# Shaping a minibinder against Mobile mystery protein A

The surface this binder covers is a mostly helical stretch near the start of the target chain, together with a few loop residues, and it mixes hydrophobic, polar and charged side chains. The target is Mobile mystery protein A from Pseudomonadota, or possibly one domain of it.

Target sequence: MNKFTEETRIRQVDEGLAVWRKANLPRRPPQGWIKTIRMALGMTSSALAQRVGDVSDSAIRKLELAEAEDAITLASLRRVAEALDCELQYALIPRQPLKQMLSEQASIVAGKQMERVSHTMALEDQKVRDSVTMAQKKLLVESLLAGSKRRLW

The binder has 69 residues and meets the target with two helices.

Starting design: SEELIELIEIAAEVIERGSENFELELSIFEENASGDSEEDEDELEEIIDFYGDLIESDIRAYKFLLRQL

Predicted structure:
Amino acid sequence: MNKFTEETRIRQVDEGLAVWRKANLPRRPPQGWIKTIRMALGMTSSALAQRVGDVSDSAIRKLELAEAEDAITLASLRRVAEALDCELQYALIPRQPLKQMLSEQASIVAGKQMERVSHTMALEDQKVRDSVTMAQKKLLVESLLAGSKRRLW
Amino acid sequence: SEELIELIEIAAEVIERGSENFELELSIFEENASGDSEEDEDELEEIIDFYGDLIESDIRAYKFLLRQL
């Protein structure tokens, strides 16, 4: 896959995730969405169990605890969401755009490679050494970003 | 609300750009096809899978937002 298509795909994913980021969705309530929505609707655990089918009210309470502890499977959460007439949607929201994440990772990798080069250079002047190292790091970052992204990880 | 309408418009634009980028990658693939049928088929499948799955997900999000009106 060439660099043009890689950059296009990264932008496409970042643009979709920006919709999620702009929506500024609240975090999961501490007790979980299942219990929060069930209680808001006035449903007992037994009523929800009947809507889910083939589960007991104690199974519903266990699923609510599991959600609150981030231990519930996506399959179970989706099944209960459907019984609440809800659609489970989720995303992994990067703390920063994926493009920026790659740039930062390239800087980290370049820095590690420059540690080896810096140790082998015998330069007389601290300013010359720092200047050469900074210029070489910048070029190395550009090279890493131009090449296969697999080298960054 | 006006914020919801803005989100719906943005989500629609994401879908439109995804369709345009899918078509663009297909045209690049067609221009660069080597004639090695196995490598060409693998590359085509990757393009279809990436854009097909992502556009479907984006459409699902768009429809969800519309239902909130």

Nothing here comes from a binding experiment: every structure and every outcome is computed. Each variant is made from the running best, initially the starting design, and a swap is carried forward only if it improves predicted binding.

## L7->E

Binder L7, in helix 1, rests against target K22 and A23. Does L7->E weaken or strengthen the predicted grip?

It weakens it. The variant cannot be placed reliably on the target, so its contacts are unknown. Plausibly, a charge near K22 does not make up for losing leucine's hydrophobic packing.

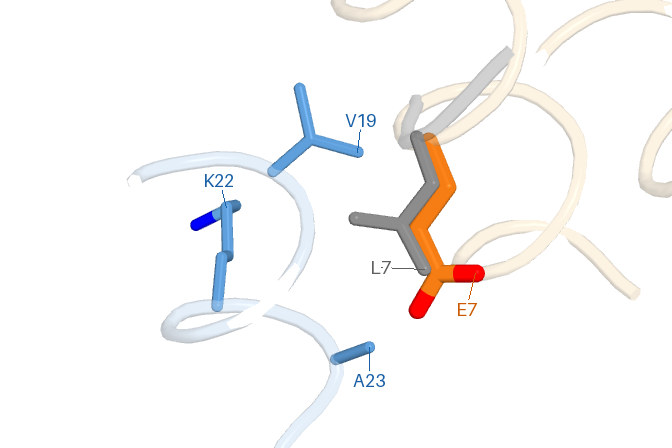
L7->E laid onto the earlier design's pose, with the old side chain in gray, the new one in orange, and target V19, K22 and A23 in blue. Dashes in these pictures mark polar contacts in a single prediction; the description keeps to bonds found in a majority of the models.

## F50->L

In binder helix 2, F50 lies against target R9 and V13. Say we make F50->L: gain, loss, or no real change?

A predicted loss. No dependable pose emerges, but leucine may be too small to cover the arginine and valine as the flat ring does.

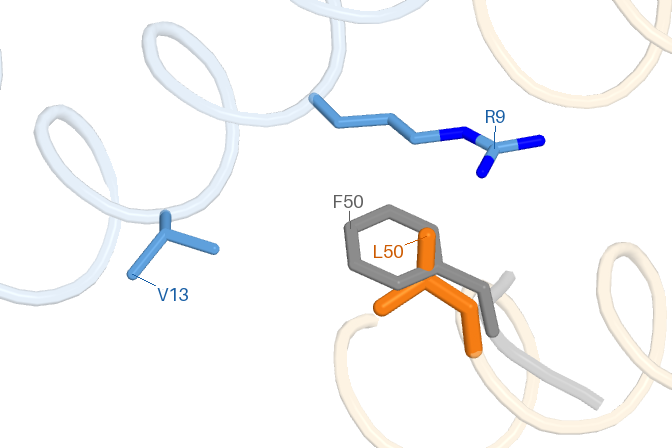
F50->L beside target R9 and V13.

## F64->N

Farther along helix 2, binder F64 contacts target Q89. How does F64->N fare against the running best?

It is predicted to fare worse. Its placement is uncertain, though a reasonable inference is that a small polar amide gives up useful nonpolar surface.

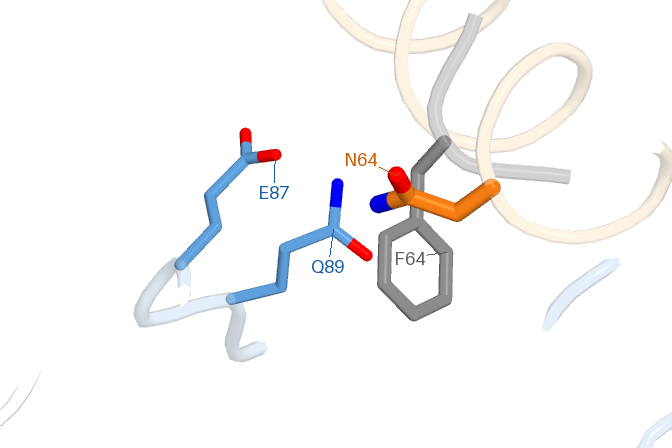
F64->N with target E87 and Q89.

## F50->Q

Return to binder F50 and its packing against target R9 and V13. Would F50->Q be preferred over the running best?

No, the running best is expected to bind better. The new contacts cannot be assigned with confidence. Since both a hydrophobic and a polar replacement fall short, the size or flat face of the ring probably matters.

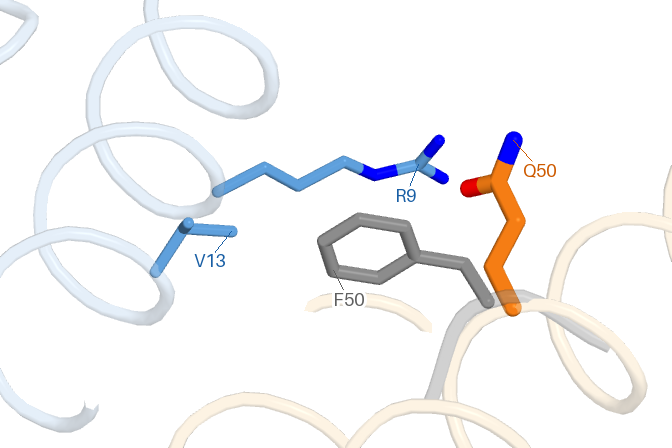
F50->Q laid onto the earlier design's pose, with target R9 and V13.

## D58->N

Binder D58, in helix 2, only grazes target Q12 and G16. Should we expect D58->N to boost binding?

No, expect essentially no change. Asparagine brushes the same residues just as lightly, suggesting that the negative charge neither helps nor hinders much here.

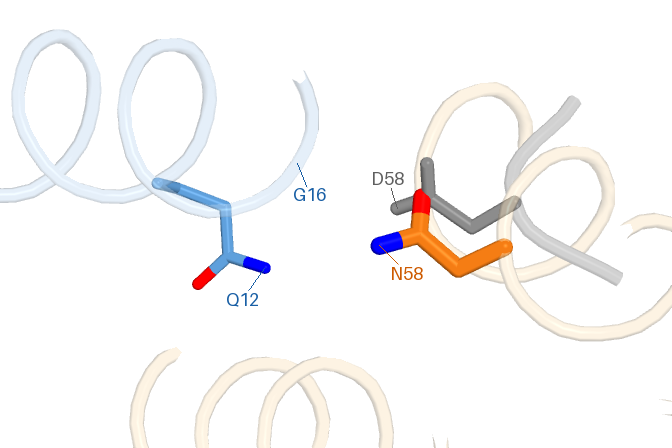
D58->N near target Q12 and G16.

## R67->L

Near the end of helix 2, binder R67 forms a salt bridge with target E87. Does R67->L loosen or tighten the grip?

Neither: the predicted grip is about the same. Leucine makes no lasting target contact. Elsewhere, binder L7 and A11 pick up target V19, while binder E6 leaves target K22. The bridge may be worth little, or these shifts may offset its loss.

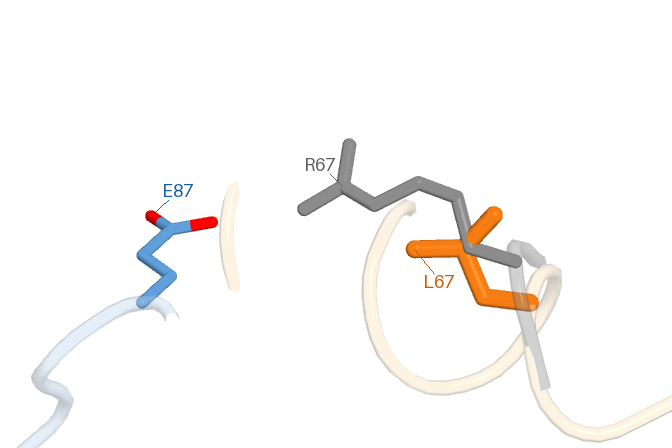
R67->L with target E87.

## R67->K

Say we instead change that partner of target E87 with R67->K. Gain, loss, or no real change in binding?

No real change is predicted. Lysine keeps the charge, but the pose is too uncertain to tell whether the bridge survives. With leucine also tolerated, binding seems to depend little on this side chain.

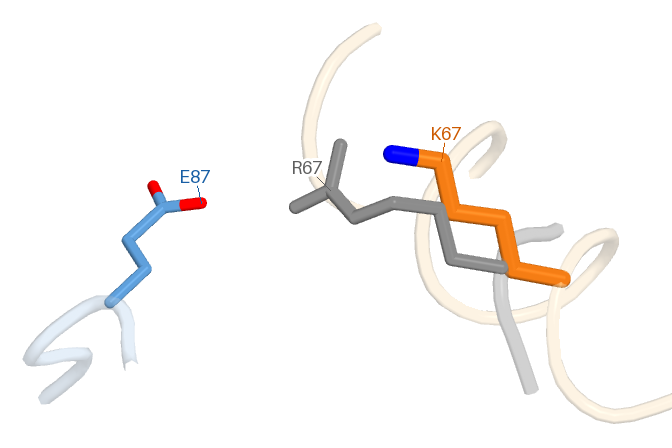
R67->K with target E87.

## E25->Q

Binder E25, in helix 1, sits against target T5 and forms a salt bridge with target R9. How does E25->Q compare with the running best?

It fares worse in the prediction, and its position on the target is unresolved. Glutamine keeps nearly the same shape while dropping the charge, so the attraction to R9 is the likely loss.

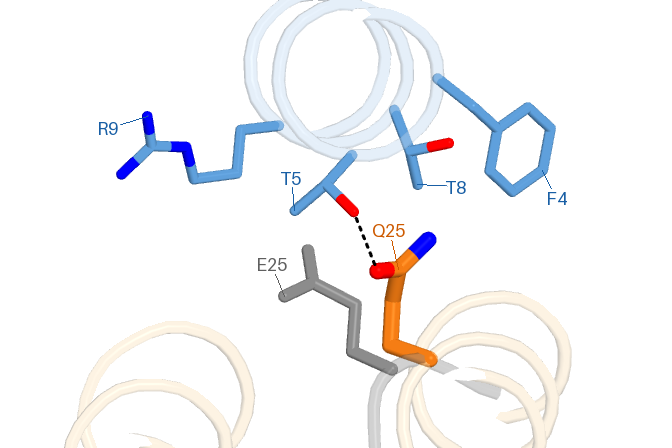
E25->Q among target F4, T5, T8 and R9.

## F64->L

Consider again the ring of binder F64, against target Q89. Would F64->L be preferred for engaging the target?

No, neither design is predicted to bind better. The variant's pose is doubtful, so we cannot read its contacts. Still, leucine is tolerated where asparagine is not, which suggests that hydrophobic character matters more here than aromaticity.

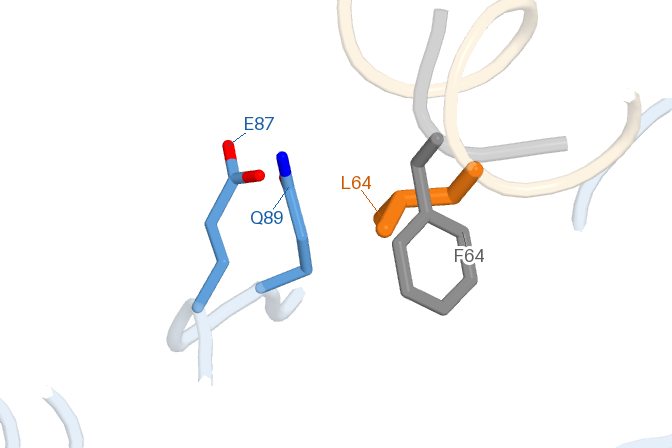
F64->L with target E87 and Q89.

## L54->N

In the middle of helix 2, binder L54 presses against target Q12. Should we expect a boost from L54->N?

No, expect a decline. The variant has no trustworthy placement. An amide could in principle hydrogen-bond to glutamine, but leucine's nonpolar bulk appears more useful.

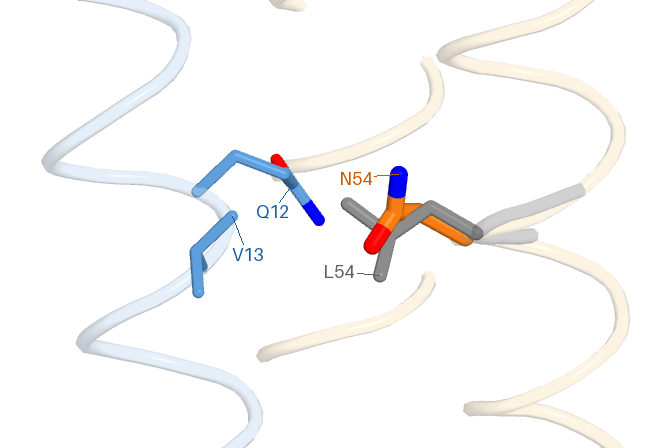
L54->N beside target Q12 and V13.

## E46->Q

Binder E46, in helix 2, makes only glancing contact with target R9. Does E46->Q weaken or strengthen the hold?

Neither, as computed. Glutamine has no persistent target contact, and binder E6 loses its packing against target K22. This glutamate apparently matters less to R9 than binder E25 does.

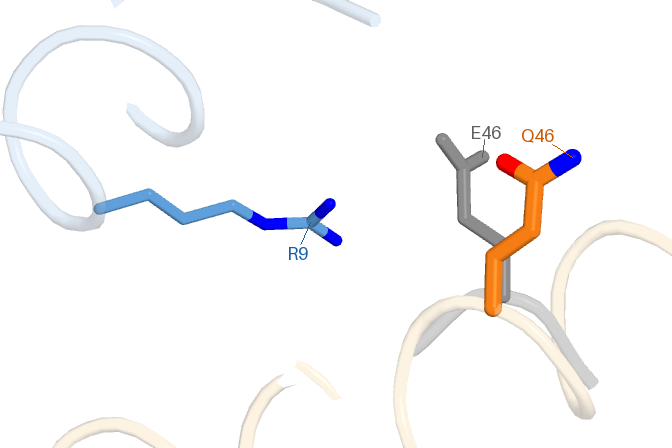
E46->Q near target R9.

## E46->L

Suppose we make the same neighbor of target R9 hydrophobic, with E46->L. Gain, loss, or no real change?

No real change in predicted binding. Leucine also just skims R9. Both uncharged replacements are tolerated, as we might expect at the rim of an interface.

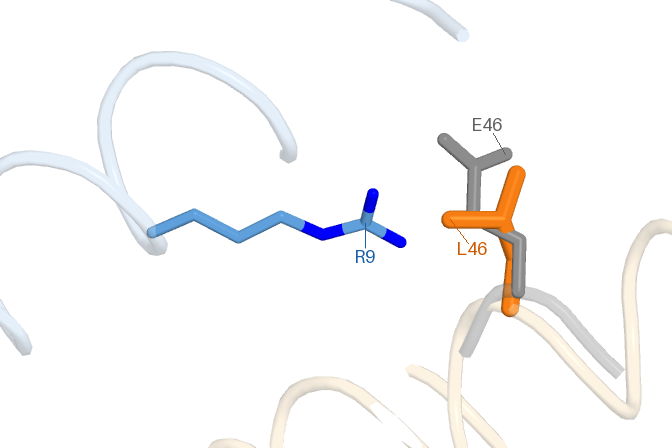
E46->L near target R9.

## A61->F

Binder A61, in helix 2, scarcely reaches target Q89. How does A61->F fare against the running best?

It is predicted to fare far better, and becomes the running best. The ring settles against target V19, W20, A23 and L25. Binder L7 and A11 also gain packing against target V19, while binder E6 and I10 lose theirs against target K22. Phenylalanine probably buries a hydrophobic patch that alanine's methyl group is too short to reach.

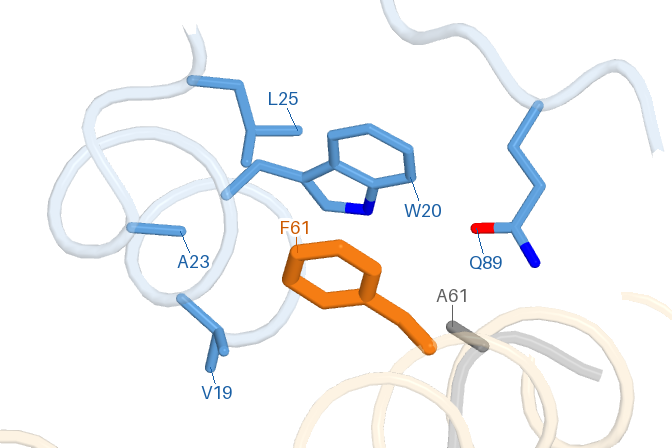
A61->F with target V19, W20, A23, L25 and Q89.

## L54->A

With F61 in place, binder L54 contacts both Q12 and V13 of the target. Would L54->A be preferred over this running best?

No, the running best is predicted to bind far better. Alanine hardly reaches Q12, and the backbone hydrogen bond between binder V14 and target Q12 disappears. Binder F50 and Y51 now lean on Q12, and binder F64 on target Q89, evidently without compensating. Together with the asparagine result, this suggests that leucine fills a space central to the interface.

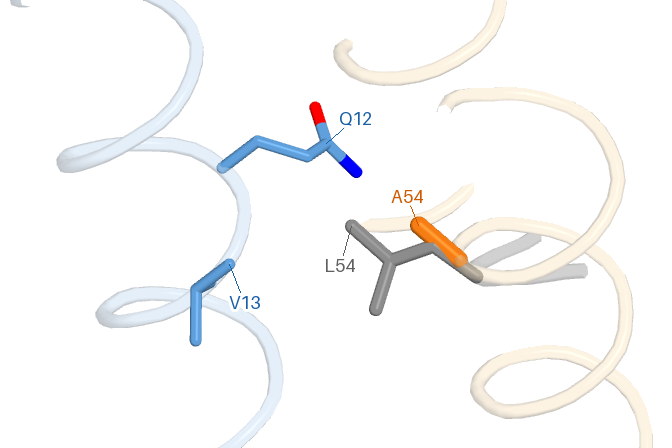
L54->A beside target Q12 and V13.

## Y51->W

Binder Y51, in helix 2, lightly brushes target T8, R9 and Q12. Should we expect Y51->W to boost binding?

Yes, a boost is predicted, and the swap joins F61 in the running best. Tryptophan packs against those same residues, although binder F50 loses its contact with target V13. The larger ring system likely closes a gap that tyrosine leaves, covering the carbon-rich parts of these polar side chains.

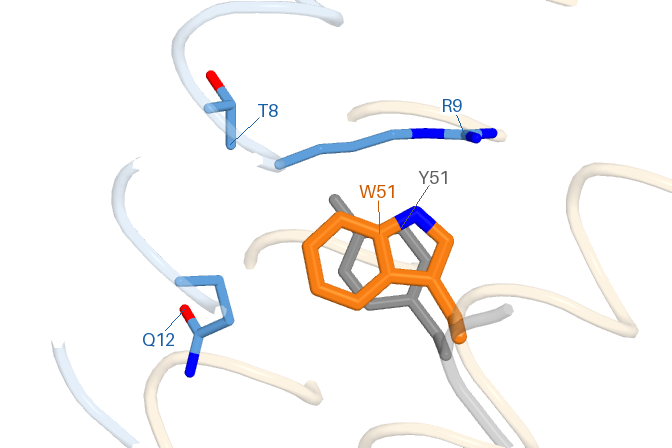
Y51->W with target T8, R9 and Q12.

## I10->E

In the running best, I10 of binder helix 1 is only marginally in touch with target V19 and K22. Does I10->E weaken or strengthen the grip?

Neither: the modelled grip is essentially unchanged, so I10 stays. Glutamate lies against both residues and forms a salt bridge with K22. Binder V14 gains contact with target G16, while binder A11 loses target V19. Perhaps the bridge only repays the cost of drawing charged groups away from water.

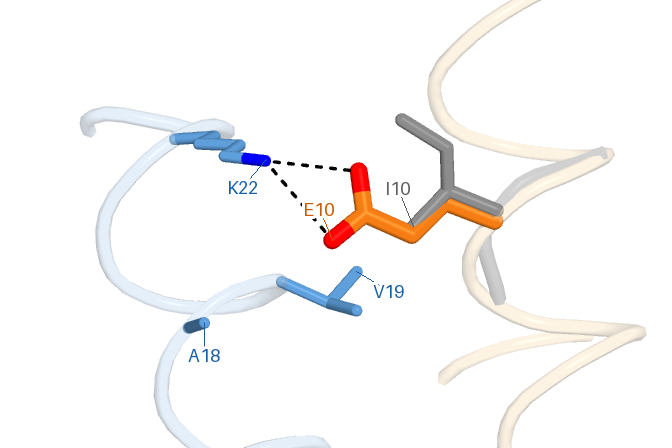
I10->E with target A18, V19 and K22.

## I47->F

Binder I47, in helix 2, just grazes target R9. Say we introduce I47->F: gain, loss, or no real change?

A large predicted loss. The ring reaches target F4, and binder L24 and I28 lose their hold on that residue. Binder E25 loses its salt bridge to target R9 and gains a hydrogen bond to target T5, while binder F29 meets target K3 and F4. The added bulk seems to displace helix 1 from contacts worth more than the new ones.

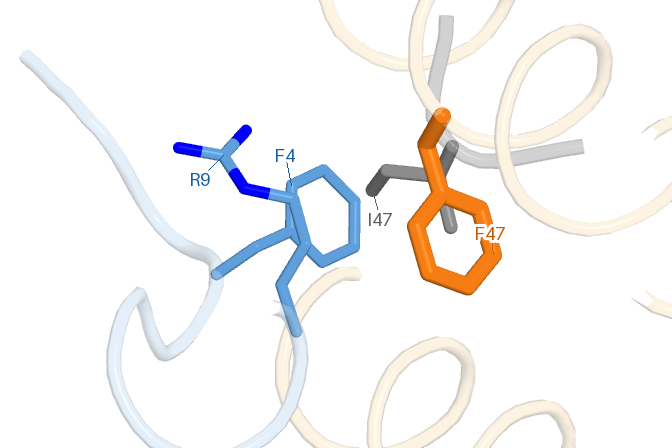
I47->F with target F4 and R9.

## S19->K

Binder S19, in helix 1, has no consistent contact with the target. How does S19->K fare against the running best?

About equally, by prediction, so the swap is not kept. Lysine finds no steady partner either, presumably because this position lies too far from the target.

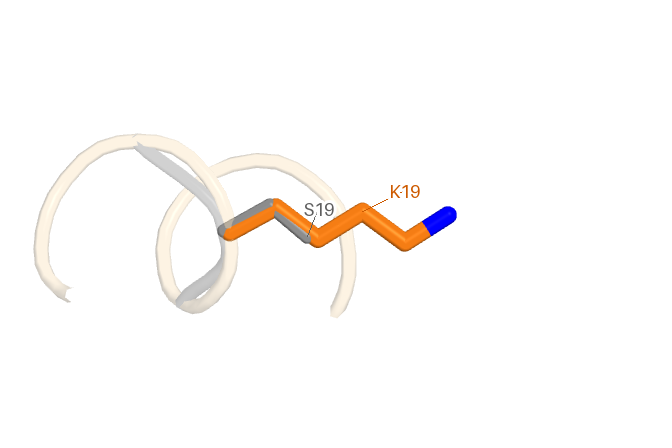
S19->K, with no target residue close enough to be drawn.

## What this target wants from a binder

The overall best is A61->F/Y51->W, which is predicted to bind far better than the starting design and has a confidently modelled interface.

Final design: SEELIELIEIAAEVIERGSENFELELSIFEENASGDSEEDEDELEEIIDFWGDLIESDIRFYKFLLRQL

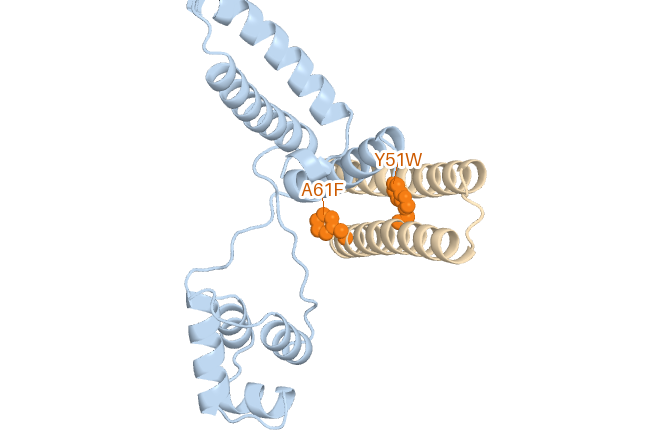
The whole final complex, with the target in pale blue, the binder in pale orange, and the side chains changed by A61->F/Y51->W as orange spheres.

The predictions favor large side chains that fit closely along binder helix 2. Phenylalanine at 61 covers the target's hydrophobic patch of V19, W20, A23 and L25, and tryptophan at 51 lies across target T8, R9 and Q12. They also favor keeping leucine at 54 against target Q12 and V13, the aromatic ring at 50 against target R9, and a hydrophobic residue at 64, which ends up beside target L25.

On binder helix 1, they favor leucine at 7 and a negative charge at 25, paired with target R9. The final model also has binder L24 and I28 against target F4, hydrogen bonds from binder N21 and the V14 backbone to target Q12, and a salt bridge from binder R17 to target E15, though no swap tests these directly.

The swaps tried at binder positions 10, 19, 46, 58 and 67 make little predicted difference, even when a salt bridge comes or goes. What the predictions disfavor is shrinking binder F50 or L54, making positions 7, 50, 54 or 64 polar, neutralizing E25, or adding a ring at 47, where it appears to compete with helix 1 for target F4.